Fitting a nanobody to the nickel incorporation protein HypA

How does a binder grip a surface where a helix and a strand offer both nonpolar side chains and backbone hydrogen bonds, with charged residues close by? That is the problem posed by this site on the putative hydrogenase nickel incorporation protein HypA from Candidatus Nitrospira inopinata. Every structure and every statement about binding here comes from computation, not experiment.

Target sequence: MHELHLMKQVVKAVEAGLASSPGAKPLTVRLKVRLGSHMMEHEPSTIQTSFELAARGTRLEGATVEIRPFDGKGWCPRCRWDGTLEGAALCPRCGGTMLQGQEAPEVVVHEVVVEE

Starting nanobody: QVQLQESGGGTVQPGGSLKLSCSAAPEIISSIETMGWFRQAPGQEREFVAGIQLLIGILYYADSVKGRFTISRDNAMNAVYLQMNSVKAEDTAVYYCAARRSPGSIMRPSDVDYWGQGTQVTVSS

Predicted complex (target, then binder):
Amino acid sequence: MHELHLMKQVVKAVEAGLASSPGAKPLTVRLKVRLGSHMMEHEPSTIQTSFELAARGTRLEGATVEIRPFDGKGWCPRCRWDGTLEGAALCPRCGGTMLQGQEAPEVVVHEVVVEE
Amino acid sequence: QVQLQESGGGTVQPGGSLKLSCSAAPEIISSIETMGWFRQAPGQEREFVAGIQLLIGILYYADSVKGRFTISRDNAMNAVYLQMNSVKAEDTAVYYCAARRSPGSIMRPSDVDYWGQGTQVTVSS
């Protein structure tokens, strides 16, 4: 239930990002999952099944998913990158506030490999 | 004024590896949505190699480099890299960093708003 809702949000985010690339076919979706989140308690096969269900009938149907953890010590929602910033809570790229801990998202899209 | 700066070019043996880097000047960092690499061999048109849309991390590769080259980005710095593995003689070219202000792919020279000056890669035995 929770996993499927998160994977539907992932699919929606990837499709929105591909709106400017209508001929692109997603091959691999690389996700980062926050350490200590409820999502990390599931077996990899459960997460894969949730993604496959969410991706049915979408541009992402048939794509593979890869998952790696991130520590949640810093996330820039504007620049979409995770980092550990020495003594600072501001993004070095945009100057915006970095989200930390439970304020960081549970799952983020890291990369999408596409083909034309 | 240099807006994109390439580095890392040089001579490499067939089957070897080389890593190219490109950094964007501070004054254009906030306006760039997509970066990538093109290459041009003597007597050839400039051809797409690899690209990345920076916000979401959408990665594109030319068929000729799939599985051998990897594009990546620096999360803390506005830079992109091209890791070239298993290089072949046909990879010999001047490699150009390219950037686009609009969202979308950077697969054609007409998509490019900023060009680097180029860095030579030579694959020779």
């Amino acid at each position: 239930m929770h996993e499927l809702h998160l994977m539907k949000q992932v699919v929606k985010a990837v499709e929105a990002g591909l709106a400017s690339s209508p001929g692109a076919k997603p091959l691999t979706v690389r996700l980062k999952v926050r350490l200590g989140s409820h999502m990390m308690e599931h077996e990899p096969s459960t997460i894969q099944t949730s993604f496959e269900l969410a991706a049915r009938g979408t541009r992402l149907e048939g794509a593979t998913v890869e998952i790696r953890p991130f520590d949640g010590k810093g996330w820039c929602p504007r620049c979409r990158w995770d980092g550990t910033l020495e003594g600072a809570a501001l993004c070095p790229r945009c100057g915006g506030t970095m989200l930390q801990g439970q304020e960081a998202p549970e799952v983020v899209v890291h990369e999408v490999v596409v083909e034309e | 004024q240099v807006q994109l700066q390439e580095s890392g070019g040089g001579t490499v043996q067939p089957g070897g590896s080389l890593k190219l880097s490109c950094s964007a000047a501070p004054e254009i960092i906030s306006s760039i949505e997509t970066m990538g690499w093109f290459r041009q061999a003597p007597g050839q048109e400039r051809e797409f190699v690899a690209g990345i849309q920076l916000l979401i991390g959408i990665l594109y590769y030319a068929d000729s480099v799939k599985g051998r080259f990897t594009i990546s980005r620096d999360n803390a710095m506005n830079a992109v890299y091209l890791q070239m593995n298993s290089v072949k003689a046909e990879d010999t070219a001047v490699y150009y960093c390219a950037a686009r202000r609009s969202p979308g792919s950077i697969m054609r020279p007409s998509d490019v708003d900023y060009w680097g000056q180029g860095t030579q890669v030579t694959v020779s035995s």

Numbering runs sequentially along each chain rather than by an antibody scheme. Substitutions are always in the binder, and each candidate is compared with the parent sequence, the best design so far.

1. Problem: Binder Gly57 and Leu59, in CDR2, pair backbone to backbone with the target's strand at Val112 and Val114, and Leu59 lies against Glu111 and Val113. What follows from glycine 57 to arginine with leucine 59 to isoleucine? Solution: The candidate ranks lower. Ile59 keeps leucine's contacts and Arg57 meets the target's His110 and Glu111, but the binder's framework loses its hold on His110, Trp81 and Arg93. The long arginine may displace it.

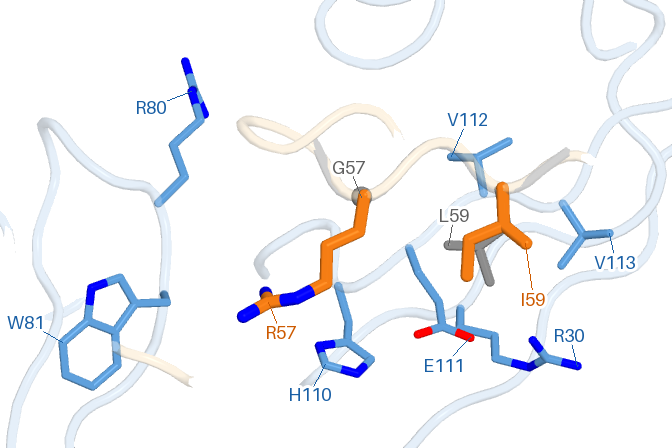
Glycine 57 to arginine and leucine 59 to isoleucine near target His110 to Val113, with old side chains gray, new ones orange and target residues blue. These views use one predicted model apiece and draw its polar contacts as dashes; only those that persist from model to model count as bonds in the text.

2. Problem: In CDR3, Gly104 hydrogen-bonds through its backbone to target Ser20, and Ser105 grazes Ser21. How do glycine 104 to arginine and serine 105 to phenylalanine fare? Solution: The pair scores above the parent and replaces it. Arg104 only brushes Ser20, while Phe105 covers the target's Ser21, Ala24, Val114 and Glu116. That added burial plausibly helps, though neither substitution is tested alone.

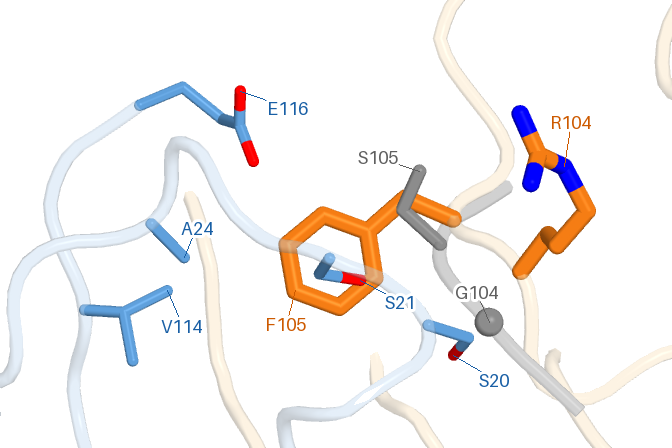
Glycine 104 to arginine and serine 105 to phenylalanine beside target Ser20, Ser21, Ala24, Val114 and Glu116.

3. Problem: Ile56 rests on target Gly17 and Arg80, and Leu59 on the strand. What about isoleucine 56 to leucine with leucine 59 to phenylalanine? Solution: Predicted binding is far weaker. The pose changes: Leu56 makes a backbone hydrogen bond to Arg80, and Phe59 pairs with the target's His110 and Val112 instead of Val112 and Val114. The ring may not suit the original strand alignment.

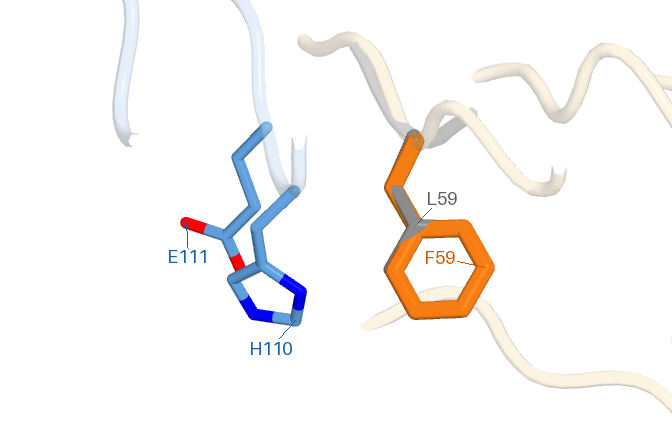
Leucine 59 to phenylalanine near target His110 and Glu111, with the parent overlaid on the candidate's pose.

4. Problem: Ile58 nestles against target Leu18 and Val114, which Tyr60 also grazes. What happens with isoleucine 58 to phenylalanine and tyrosine 60 to phenylalanine? Solution: The candidate ranks far lower. No reliable pose emerges, so contacts cannot explain it, but a ring at 58 may crowd the space between helix and strand.

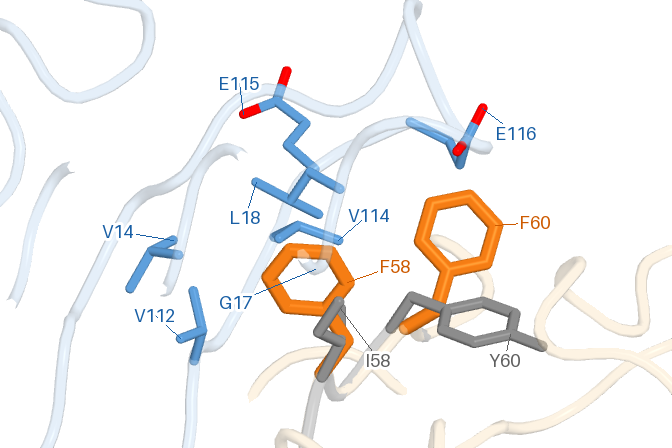
Isoleucine 58 and tyrosine 60, each to phenylalanine, overlaid on the parent's pose near target Leu18, Val112 and Val114.

5. Problem: Gly57 pairs with target Val112, and Ile58 contacts Leu18 and Val114. How does the site respond to glycine 57 to histidine and isoleucine 58 to glutamate? Solution: This scores far below the parent, and its placement is uncertain. Burying a carboxylate among nonpolar groups is probably costly, and histidine could add crowding.

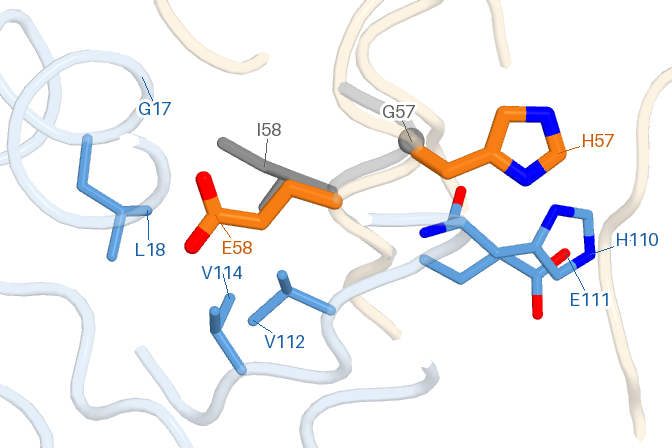
Glycine 57 to histidine and isoleucine 58 to glutamate, overlaid on the parent's pose near target Leu18, His110 and Val114.

6. Problem: Ile56 still touches target Gly17 and Arg80, and Leu59 touches Glu111 and Val113. What comes of isoleucine 56 to leucine with leucine 59 to isoleucine? Solution: Predicted binding is stronger, and both substitutions carry forward. Leu56 reaches the target's Arg80 and Val109, while Ile59 preserves the pairing, perhaps aided by the strand preference of beta-branched residues. Candidate 3 differs only at 59, so isoleucine is much preferred to phenylalanine there.

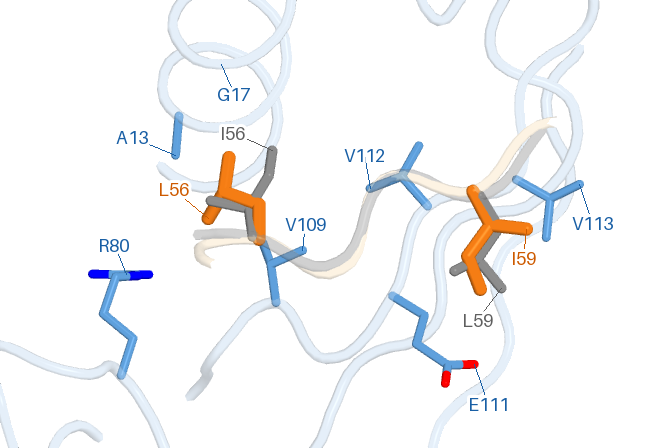
Isoleucine 56 to leucine and leucine 59 to isoleucine beside target Arg80, Val109, Glu111 and Val113.

7. Problem: Ile29, in CDR1, leans on target Arg93 and bonds to it through the backbone; Leu54 hardly reaches it. What is the effect of isoleucine 29 to proline and leucine 54 to alanine? Solution: The ranking falls far lower, with no dependable pose. Proline restricts the backbone and alanine removes bulk, so either might unsettle the loops.

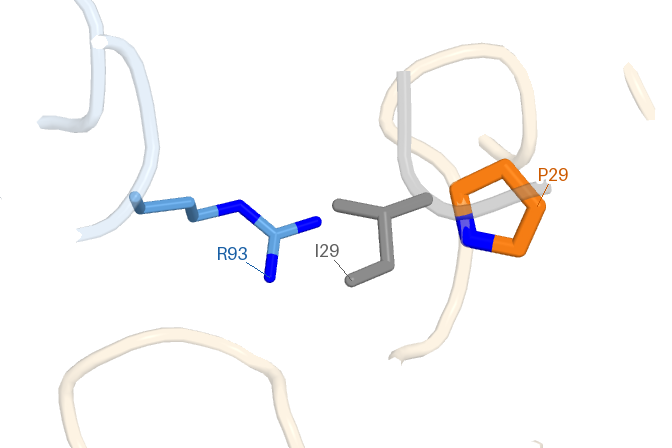
Isoleucine 29 to proline beside target Arg93.

8. Problem: Ile32 skims target Arg93, and Phe105 covers the patch around Ala24 and Val114. Where do isoleucine 32 to tryptophan and phenylalanine 105 to asparagine lead? Solution: They score far below the parent. Neither new residue keeps steady contact with the target. Lost nonpolar cover at 105 may contribute, as may tryptophan's bulk within the binder.

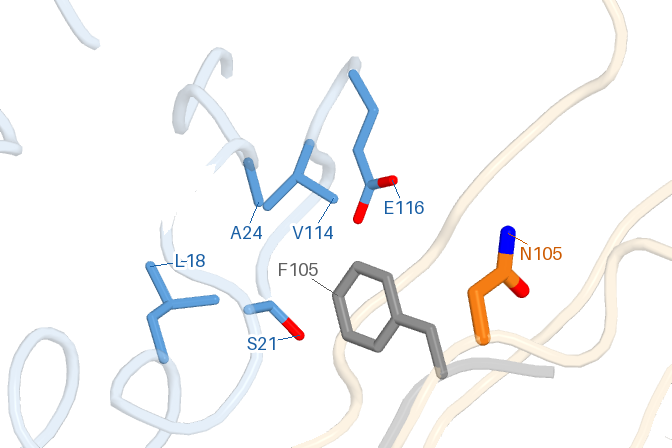
Phenylalanine 105 to asparagine near target Ser21, Ala24, Val114 and Glu116.

9. Problem: Gly57 and Ile59 pair with the target's strand, and Ile59 lies across Glu111 and Val113. What of glycine 57 to arginine with isoleucine 59 to alanine? Solution: Predicted binding is far weaker. Arg57 adds hydrogen bonds to the target's Arg80 and His110, but Ala59 retains only backbone bonds. As in candidate 1, framework contacts with His110 and Trp81 disappear, which casts further suspicion on Arg57.

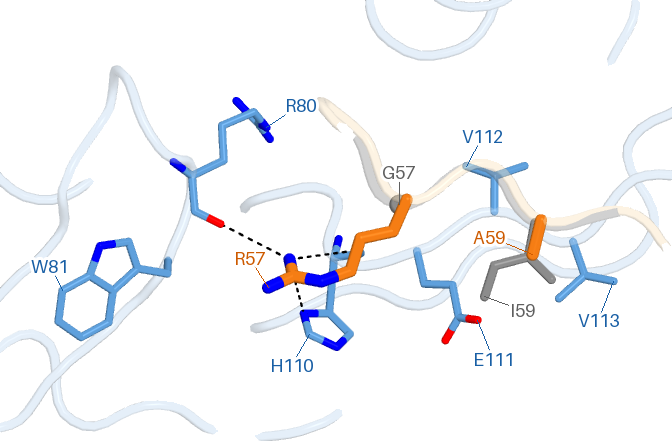
Glycine 57 to arginine and isoleucine 59 to alanine near target Arg80, Trp81 and His110 to Val113.

10. Problem: Leu56 touches target Arg80 and Val109, and Phe105 spans Ser21, Ala24, Val114 and Glu116. How do leucine 56 to tryptophan and phenylalanine 105 to leucine compare? Solution: The candidate ranks about level, and the parent stays. Trp56 lies on the target's Ala13, Gly17 and Arg80, while Leu105 keeps only Glu116. A gain may offset a loss, or both positions may be tolerant.

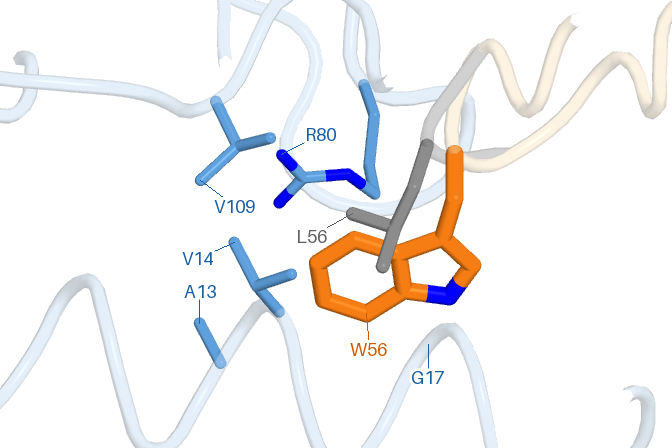
Leucine 56 to tryptophan beside target Ala13, Gly17, Arg80 and Val109.

11. Problem: Tyr60 grazes target Val114, Phe105 lies against it, and Ile106 has no lasting target contact. What results from tyrosine 60 to leucine, phenylalanine 105 to valine and isoleucine 106 to arginine? Solution: The candidate ranks higher and becomes the parent. Leu60 settles on the target's Val114, Glu115 and Glu116 as Val105 recedes. Arg106 forms a salt bridge with Glu116, and binder Lys66 regains one with Glu115. Charge pairing and better fit probably help, but the three substitutions share the credit.

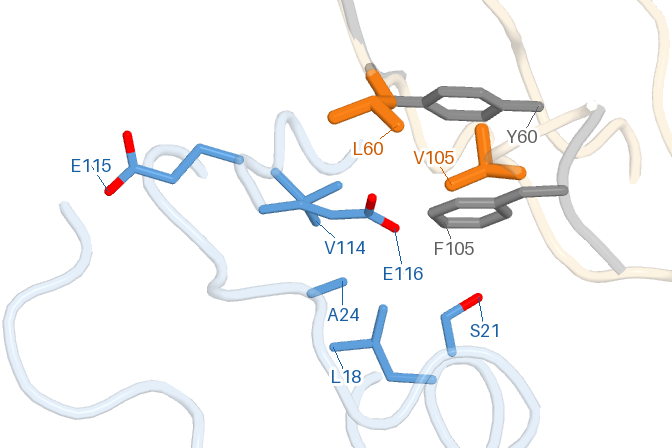
Tyrosine 60 to leucine and phenylalanine 105 to valine near target Ser21, Val114, Glu115 and Glu116.

12. Problem: Leu60 covers target Val114 to Glu116, while Arg104 brushes Ser20 and Ser21. How do leucine 60 to methionine and arginine 104 to phenylalanine rank? Solution: They score below the parent. Phe104 rests on Ser20, but Met60 loses Glu115. Flexible methionine may fit less snugly, and a ring may gain little from serine.

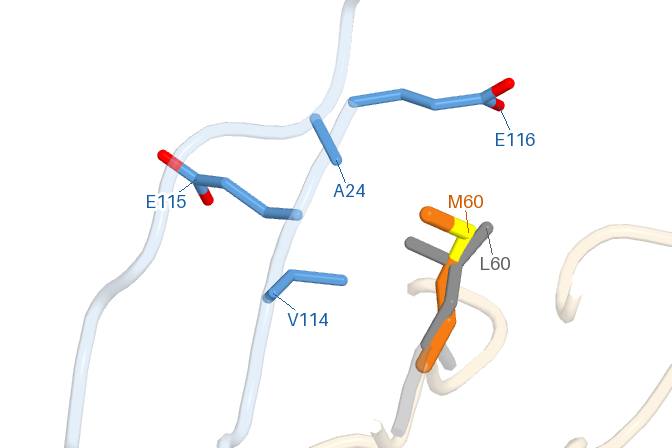
Leucine 60 to methionine beside target Ala24, Val114, Glu115 and Glu116.

13. Problem: Pro103 and Arg104 both lightly touch target Ser20 and Ser21. What do proline 103 to serine and arginine 104 to glycine do? Solution: Predicted binding is essentially unchanged, so the parent remains. Ser103 hydrogen-bonds to Ser20, and Gly104 stays peripheral. This suggests that Arg104 contributes little.

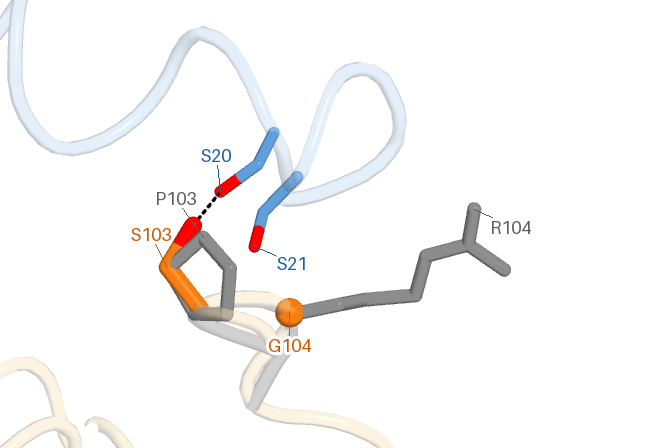
Proline 103 to serine and arginine 104 to glycine beside target Ser20 and Ser21.

14. Problem: Ile59 sits on target Glu111 and Val113, and Arg106 pairs with Glu116. What follows from isoleucine 59 to tyrosine and arginine 106 to glutamate? Solution: The candidate scores far below the parent and lacks a trustworthy pose. Glu106 would likely repel Glu116, and Tyr59 may misfit as phenylalanine seems to.

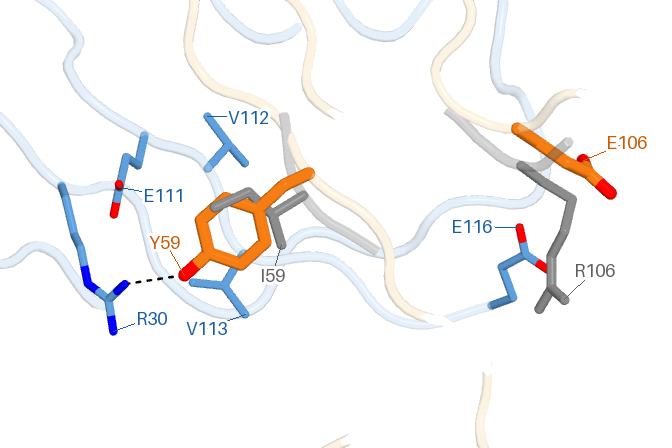
Isoleucine 59 to tyrosine and arginine 106 to glutamate near target Glu111, Val113 and Glu116.

15. Problem: Leu55 meets target Arg80 through packing and a backbone hydrogen bond; Pro103 skims Ser20 and Ser21. What about leucine 55 to alanine with proline 103 to isoleucine? Solution: The pair ranks lower. Ile103 contacts Ser20, but Ala55 scarcely reaches Arg80, plausibly the more important change.

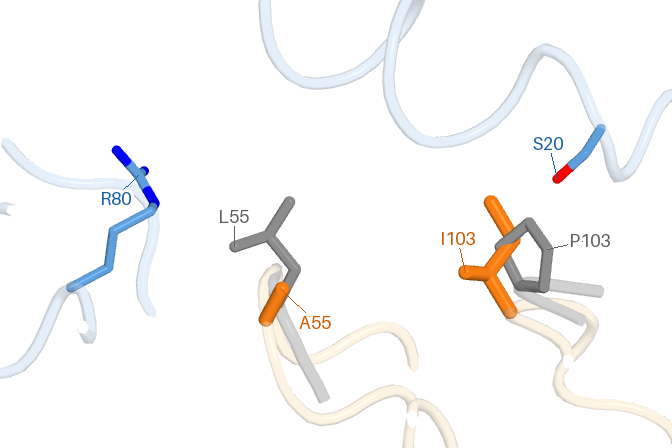
Leucine 55 to alanine and proline 103 to isoleucine near target Arg80 and Ser20.

16. Problem: Leu56 touches target Val109, and Ile58 sits among Gly17, Leu18, Val112 and Val114. How do leucine 56 to valine and isoleucine 58 to phenylalanine perform? Solution: Predicted binding is far weaker. Val56 loses Val109, while Phe58 keeps isoleucine's partners and adds the target's Val14. Extra contact need not mean better fit: with candidate 4, this suggests that the ring is too large, although it is never tested alone.

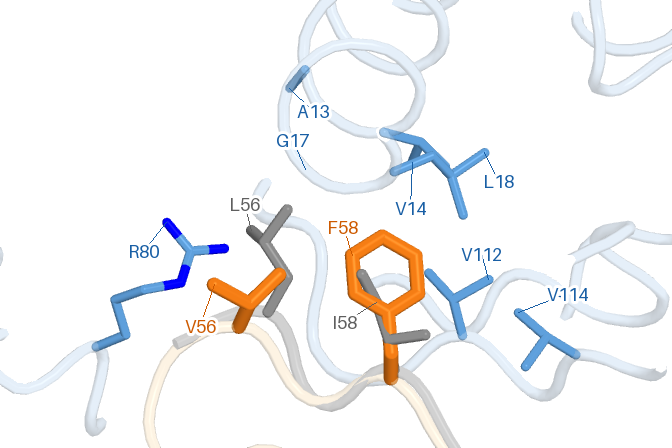
Leucine 56 to valine and isoleucine 58 to phenylalanine near target Val14, Gly17, Leu18, Arg80, Val112 and Val114.

The best design overall is candidate 11, which also carries the substitutions of candidates 2 and 6. It ranks far higher than the start, with a confidently predicted interface.

Final nanobody: QVQLQESGGGTVQPGGSLKLSCSAAPEIISSIETMGWFRQAPGQEREFVAGIQLLLGIILYADSVKGRFTISRDNAMNAVYLQMNSVKAEDTAVYYCAARRSPRVRMRPSDVDYWGQGTQVTVSS

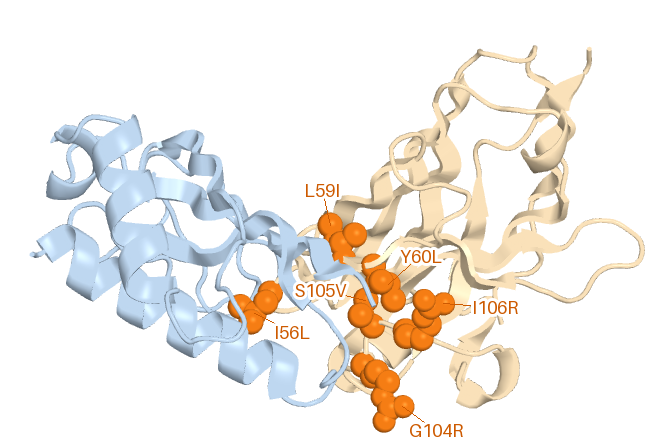
The final complex, with the target pale blue, the binder pale orange and side chains that differ from the start as orange spheres.

For this target, the predictions favor a CDR2 whose positions 57 and 59 pair with the backbone of target Val112 and Val114. They favor glycine at 57 and aliphatic side chains around it: isoleucine at 58 between helix and strand, isoleucine at 59 over Val113, and leucines at 55, 56 and 60 against Arg80, Val109 and Val114 respectively. Binder Lys66 and Arg106 supply positive charge for the target's Glu115 and Glu116, while the framework holds His110, Trp81 and Arg93. Positions 103 to 105 appear more flexible in their requirements. Judging from combined substitutions, the changes to avoid are bulk at 57, rings at 58 or 59, acids at 58 or 106, and alanine at 55 or 59.